Editing a minibinder against a family I36 peptidase inhibitor

The target was a family I36 peptidase inhibitor from Pilimelia terevasa: MNRVTKMTVGASALLALLAPAVPANAADSALGWDCPEGKSCYYDGHEGTGRFWVAPSCGSFDLGRMNPPQNDKLNSVRNRGSGKVHLYNWIGSWDHVANFYPDSAGNLPQSVSNIVDRVVIDC

The starting binder had 66 residues: MEEEKLSEEESRKLREEYYEKYGISEEVRRLIERNGPPEFYRYPTGETMHIFRKLTEEEAEALRRR

This is the structural model for those sequences.
């Protein structure tokens, strides 16, 4: 579901040479999967790129109620925490999308990319 | 509702496609496969996704370098 932001599809591979010359010692790599130990991490891009949220605890979190809202942007997850992560989309009821067990990471398939509204993390 | 884990034969094919899609070097492929190759699951929609069941920090670092 695309509301307003069609411009996030800037992943045109036309300019493979545009990668900035990032010094190795200054690179907090935007290339993927940055996630603090013990936490679960949520990314706008595939392969753990574009981290927009690190869950503060176990529990239930409605991404659309955050400020600014963070629903409908999730494309990958890395779970370095001890609780199983459950992902849901709102379609008039909560529709289960995916799970990420402790230590797991992965990309959501295209059909459920950018639709997640709620994250539930087992305590 | 639940995704279904694919057979090893199907997973091997998709794993090769994943490696090519993201430009994963042979060196990084060997590291990942030594520690647990990515698994593949079929969603009710018919699409597949890969999951690293255990993505270690060593593997994450390697993937950043590709």
């Amino acid at each position: 579901m695309n509301r307003v932001t069609k411009m996030t599809v800037g992943a045109s591979a036309l300019l493979a040479l545009l990668a900035p010359a990032v010094p190795a010692n200054a690179a907090d790599s935007a290339l993927g999967w940055d996630c603090p130990e013990g936490k679960s991490c949520y990314y706008d891009g595939h392969e753990g790129t574009g981290r927009f949220w690190v869950a503060p605890s176990c529990g239930s979190f409605d991404l659309g109620r955050m400020n600014p809202p963070q629903n409908d942007k999730l494309n990958s997850v890395r779970n370095r925490g001890s609780g199983k992560v459950h992902l849901y989309n709102w379609i008039g009821s909560w529709d289960h999308v995916a799970n990420f067990y402790p230590d797991s990471a992965g990309n959501l398939p295209q059909s459920v990319s950018n639709i997640v509204d709620r994250v539930v993390i087992d305590c | 509702m639940e995704e279904e884990k694919l057979s090893e034969e199907e997973s091997r094919k998709l794993r090769e496609e994943y490696y090519e899609k993201y430009g994963i070097s042979e060196e990084v492929r060997r590291l990942i496969e030594r520690n647990g190759p990515p698994e593949f699951y079929r969603y009710p929609t018919g699409e597949t996704m890969h999951i690293f069941r255990k993505l270690t920090e060593e593997e994450a670092e390697a993937l950043r370098r590709r």

The site centred on the target's strands at Asp95 to Phe100 and Asp103 to Asn107, followed by Pro109 and a short helix carrying Ser111. The binder's second strand ran along this surface. Its first helix met target Glu47, and its third helix reached target Trp33, Arg78 and Arg80. All structures and effects described here came from computer prediction, and none was confirmed by experiment.

Trial 1 made E3Q+E47Y+K54E. Binder Glu47 had packed against target Pro109 to Ser111, hydrogen bonding to the backbone there and to Ser111. Binder Lys54 had rested on target Asp103, while Glu3 only grazed target Asn99. The combination was predicted to impair binding severely, and no reliable pose emerged. Replacing a well-connected carboxylate with a ring, or putting an acid beside Asp103, could each have been responsible.

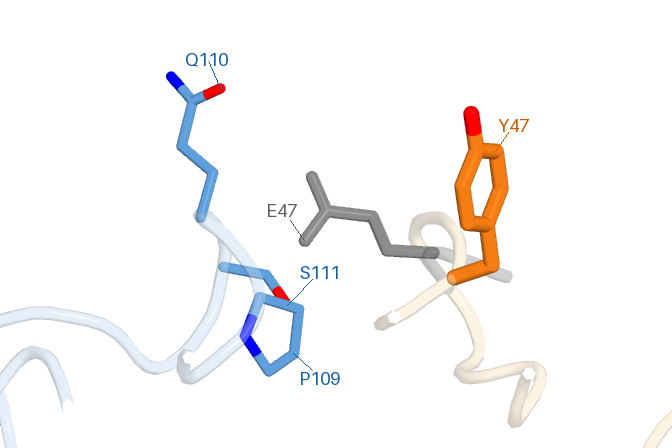
E47Y beside target Pro109, Gln110 and Ser111, with the old side chain gray, the new one orange and target residues blue. In every panel, a dashed line is a polar contact in that particular model; the discussion ignores those that don't recur across predictions.

Trial 2 tested N35Y, in the binder's second helix, where the asparagine had no lasting contact with the target. The edit was predicted to destabilize the complex greatly, leaving its arrangement uncertain. The contacts did not explain this, though the larger ring may have disturbed the binder's own fold.

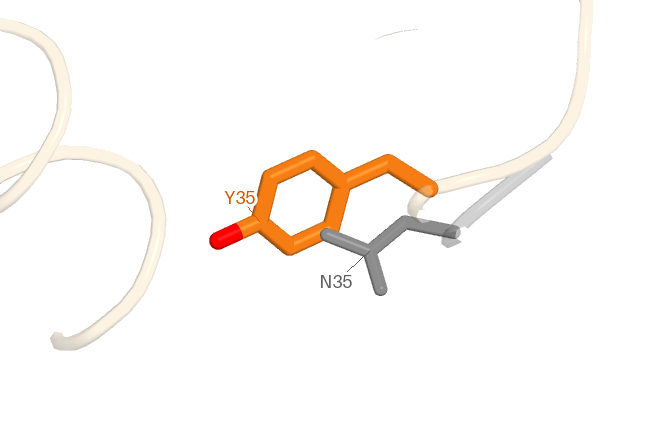
N35Y, with no target residue near enough to be drawn.

Trial 3 combined Y22F+F52Y+A60L. Binder Tyr22 had packed on target Glu47, the backbone of Phe52 had paired with target Ala105, and Ala60 had brushed target Trp33 and Arg78. Binding was predicted to be strongly impaired, with no dependable placement of the binder. The removed hydroxyl, the added hydroxyl and the extra bulk could not be judged separately.

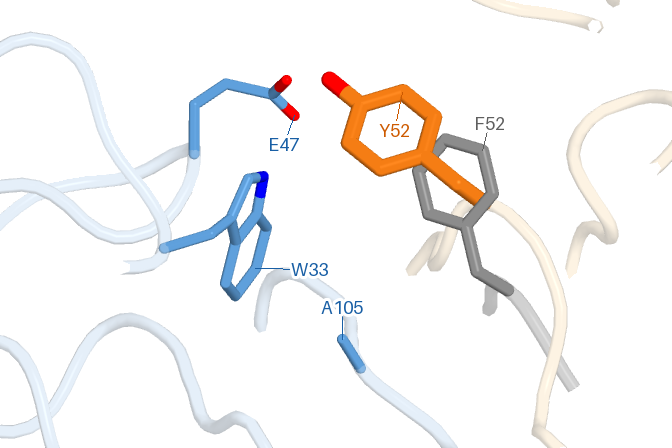
F52Y with target Trp33, Glu47 and Ala105.

Trial 4 introduced Y43F+T45S+R53P. Tyr43, on the binder's first strand, had lain against target Ala98 and Pro109. Binder Thr45 had hydrogen bonded to target Ser111, and Arg53 had leaned on target Tyr101. These edits were predicted to destabilize the complex badly, and no convincing pose remained. Trimming two neighbouring side chains may have loosened the fit around Pro109 and Ser111, but no single cause was established.

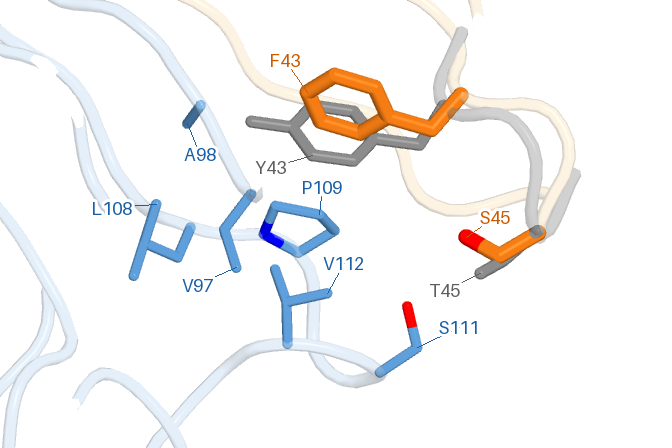
Y43F+T45S near target Val97, Ala98, Pro109, Ser111 and Val112.

Trial 5 made E3P in the binder's N-terminal loop, where the glutamate had only skimmed target Asn99. The edit was predicted to improve binding greatly, and this design became the current lead. The proline itself just grazed target Val97, but its neighbours gained hydrogen bonds: the backbone of binder Met1 to target Asp95 and His96, and binder Glu2 to His96. Proline restricts backbone rotation, so it probably held the tail in a shape that suited this target strand.

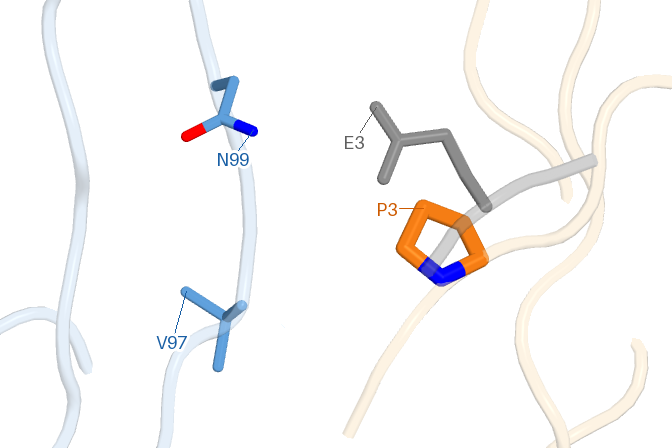
E3P next to target Val97 and Asn99.

Trial 6 tested Y43F+L63V. Binder Tyr43 now hydrogen bonded to the backbone of target Val97 and packed on Val97, Pro109 and Val112, whereas binder Leu63 had little contact with target Trp33. The pair was predicted to impair binding heavily, and the docking became unreliable. Phenylalanine lacks the hydroxyl for that hydrogen bond, and valine suits a helix less well than leucine, so either could have contributed.

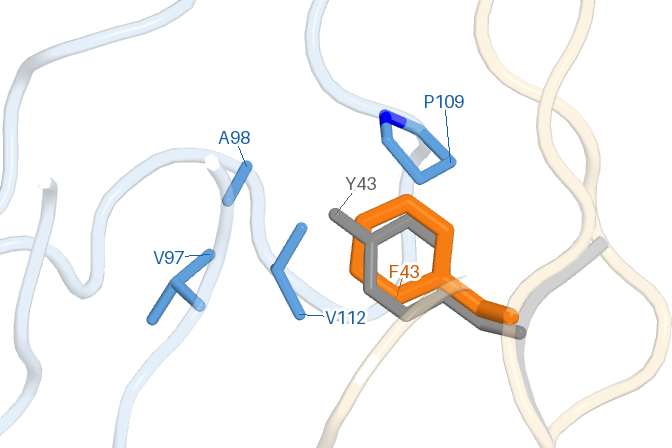
Y43F among target Val97, Ala98, Pro109 and Val112.

Trial 7 made E47D+R53P. Binder Glu47 had packed on target Pro109 and hydrogen bonded to Ser111 and its backbone, while Arg53 lay loosely beside target Pro102 to Ser104. Together the edits were predicted to stabilize the complex, and both entered the current lead. Asp47 kept those contacts, packed on Ser111 and added a bond to the backbone of target Gln110. Pro53 remained peripheral, and binder Met49 gained packing on target Ala98. Backbone NH groups at the start of a helix welcome a carboxylate, and the shorter aspartate may have fitted them more neatly, although it was not tested alone.

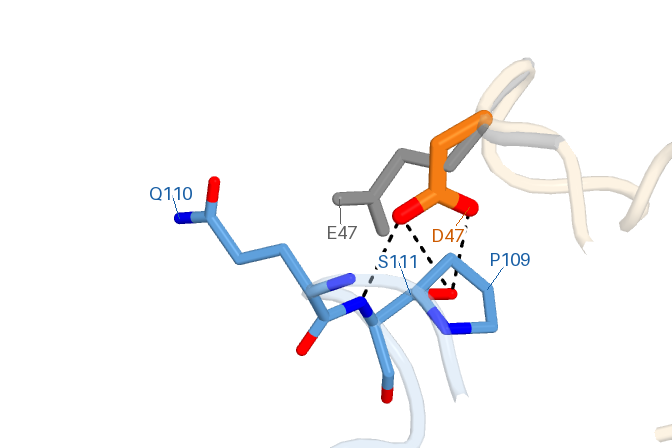
E47D beside target Pro109, Gln110 and Ser111.

Trial 8 tested L63H in the binder's third helix, where the leucine had made only glancing contact with target Trp33. A large destabilization of the complex was predicted, with no trustworthy pose. So faint a contact hardly explained it. Leucine may have supported the helix or its packing in a way that neither histidine nor the earlier valine could.

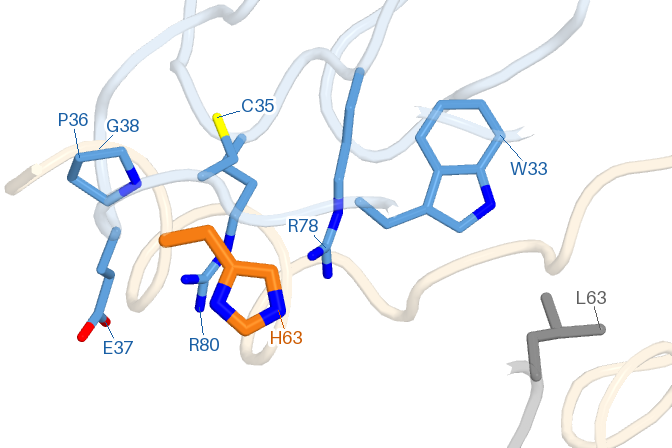
L63H near target Trp33, Glu37, Arg78 and Arg80.

Trial 9 combined Y18R+T48L+E57Y. Binder Tyr18 had packed on and hydrogen bonded to target Glu47, Thr48 had grazed target Pro109, and Glu57 had formed salt bridges with target Arg78 and Arg80. The set was predicted to impair binding sharply, and the binder found no clear position. Losing the negative charge between two arginines was a plausible cause, as was losing the ring at position 18.

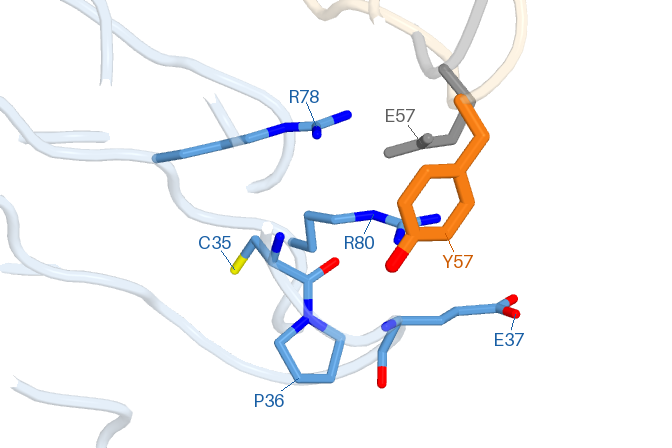
E57Y with target Glu37, Arg78 and Arg80.

Trial 10 made E2T. Binder Glu2 had packed against target His96 and hydrogen bonded to it. The edit was predicted to impair binding, though less drastically than the preceding setbacks. Threonine kept no stable contact with the target, probably because it was too short to reach the histidine.

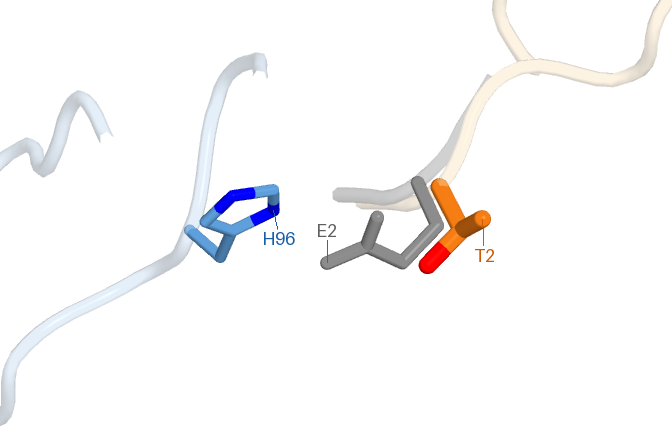
E2T and target His96.

Trial 11 tested M49R on the binder's second strand, where the methionine had packed on target Ala98 and Pro109. Arginine was predicted to destabilize the complex severely, and no credible pose was found. This patch is nonpolar, so a charged group would likely have given up water without finding a partner.

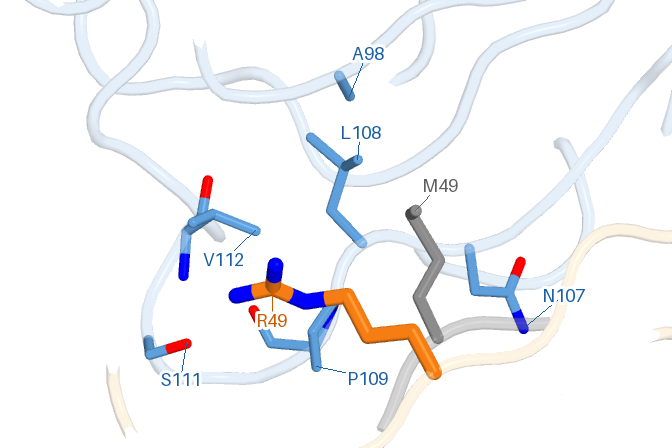
M49R near target Ala98, Leu108, Pro109 and Val112.

Trial 12 introduced M1Y+Y22L+T45L. The backbone of binder Met1 had bonded to target Asp95 and His96, Tyr22 had rested on target Glu47, and Thr45 had packed on and hydrogen bonded to target Ser111. Binding was predicted to be greatly impaired. The binder shifted, and none of the new residues held a lasting contact. Binder Glu2 also lost target His96, and Met49 lost target Ala98. Leucine could not replace the threonine's hydroxyl, but with three contacts altered the cause stayed open.

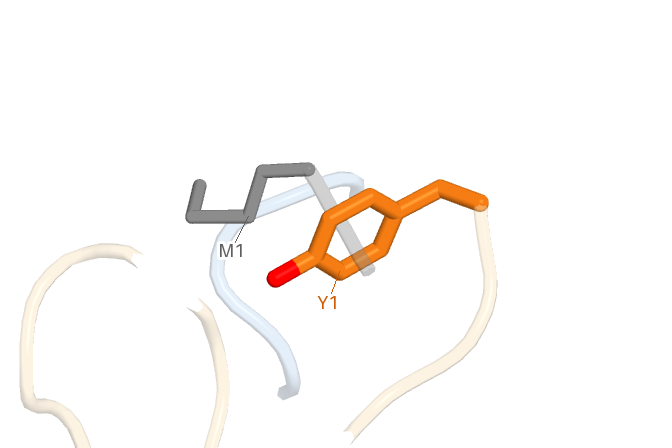
M1Y, with no target residue within drawing range.

Trial 13 made S11T+H50M+E59T. Binder His50 had packed on target Asn107, while Ser11 and Glu59, both in helices, had no persistent target contacts. The trio was predicted to improve binding, and all three edits joined the current lead. Met50 formed a backbone-to-backbone hydrogen bond with Asn107, and the threonines stayed clear of the target. Closer pairing of the strands may have accounted for the gain, although indirect help from the threonines could not be excluded.

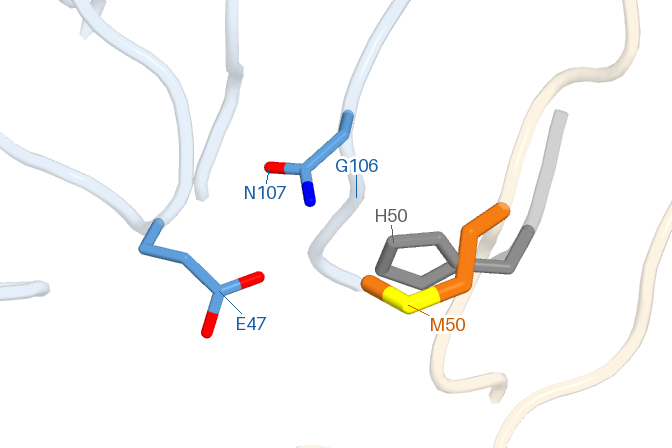
H50M with target Glu47, Gly106 and Asn107.

Trial 14 tested M50P+P53R. Binder Met50 had paired its backbone with target Asn107, and Pro53 had lightly touched target Pro102 to Ser104. Predicted binding was essentially unchanged, so the current lead stayed. Pro50 kept the backbone bond and added packing on Asn107, while Arg53 only skimmed target Tyr101 to Ser104. Proline has no backbone NH, so the bond presumably used its carbonyl.

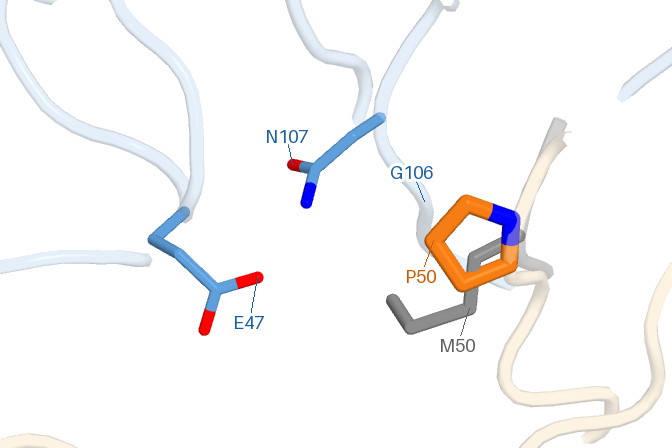
M50P near target Glu47, Gly106 and Asn107.

Trial 15 combined F52L+K54D+E57I. The backbone of binder Phe52 had bonded to target Ala105, Lys54 had brushed target Asp103 and Ser104, and Glu57 had bridged target Arg78 and Arg80. The edits were predicted to destabilize the complex greatly, leaving the pose in doubt. As in earlier trials, an acid near Asp103 and an uncharged residue at position 57 were both suspects, and the lost ring at 52 was another.

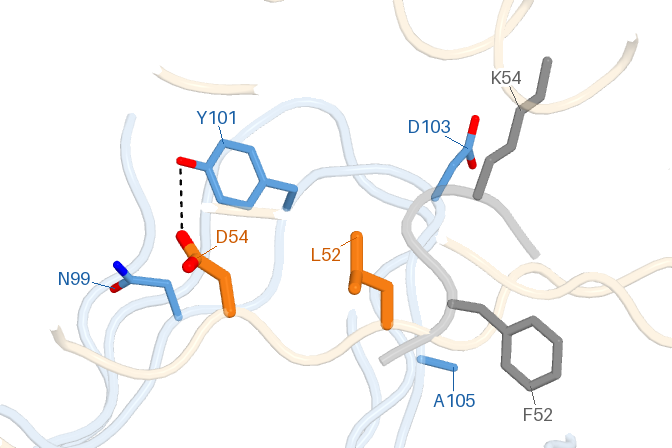
F52L+K54D with target Asn99, Tyr101, Asp103 and Ala105.

Trial 16 made M49I+I51F. Binder Met49 had packed on target Ala98, Leu108 and Pro109, and Ile51 on target Phe100. The pair was predicted to impair binding strongly. Ile49 retained only Pro109, while Phe51 kept Phe100 and spread onto target Ser104 and Ala105. Binder Asp47 gained packing on target Gln110, but the tail lost its hydrogen bonds to target Asp95 and His96. The shorter, branched isoleucine and the bulkier ring may have reseated the strand at the tail's expense.

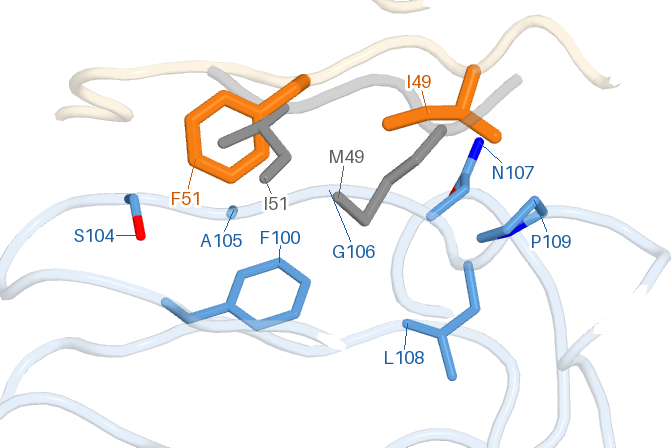
M49I+I51F beside target Phe100, Ser104, Ala105, Leu108 and Pro109.

Trial 17 tested M50P alone, replacing the methionine whose backbone bonded to target Asn107. It was predicted to leave binding about the same and was not kept. Proline again preserved that bond and packed on Asn107. The similar results with and without P53R suggested that position 53 mattered little, making E47D the likelier source of the gain in trial 7.

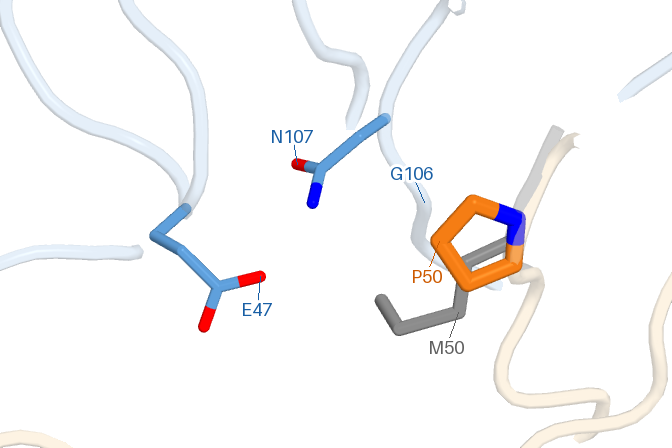
M50P alongside target Glu47, Gly106 and Asn107.

The best design came from trial 13 and carried E3P+S11T+E47D+H50M+R53P+E59T. It had a confidently modelled interface and was predicted to bind far better than the start: MEPEKLSEEETRKLREEYYEKYGISEEVRRLIERNGPPEFYRYPTGDTMMIFPKLTEETAEALRRR

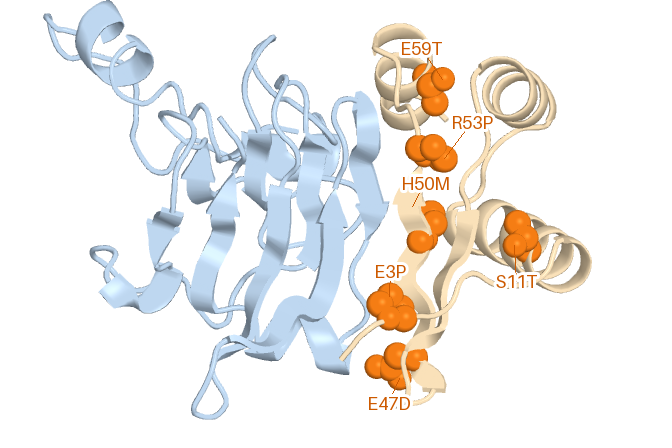
The final complex, with the target pale blue, the binder pale orange and side chains that differ from the start as orange spheres.

For this target, the predictions favored a binder strand pairing through positions 50 and 52 with target Asn107 and Ala105, continued by binder Leu55 against target Asp103, Trp33 and Arg78. Methionine and proline served equally at 50. Beside them, the preferred side chains were a flexible, nonpolar methionine at 49 for target Ala98, Leu108 and Pro109, and isoleucine at 51 for target Phe100. In the tail, proline at 3 and a long glutamate at 2 favored contact with target Asp95 and His96.

Mostly on the evidence of combined edits, the predictions also favored aspartate at 47 and threonine at 45 for target Ser111, tyrosine at 43 for target Val97, tyrosines at 18 and 22 for target Glu47, and an acid at 57 for target Arg78 and Arg80. They argued against a charge at 49, a short side chain at 2 and, less certainly, an acid at 54. They also favored keeping binder Asn35 and Leu63, where single replacements were costly despite little or no contact with the target.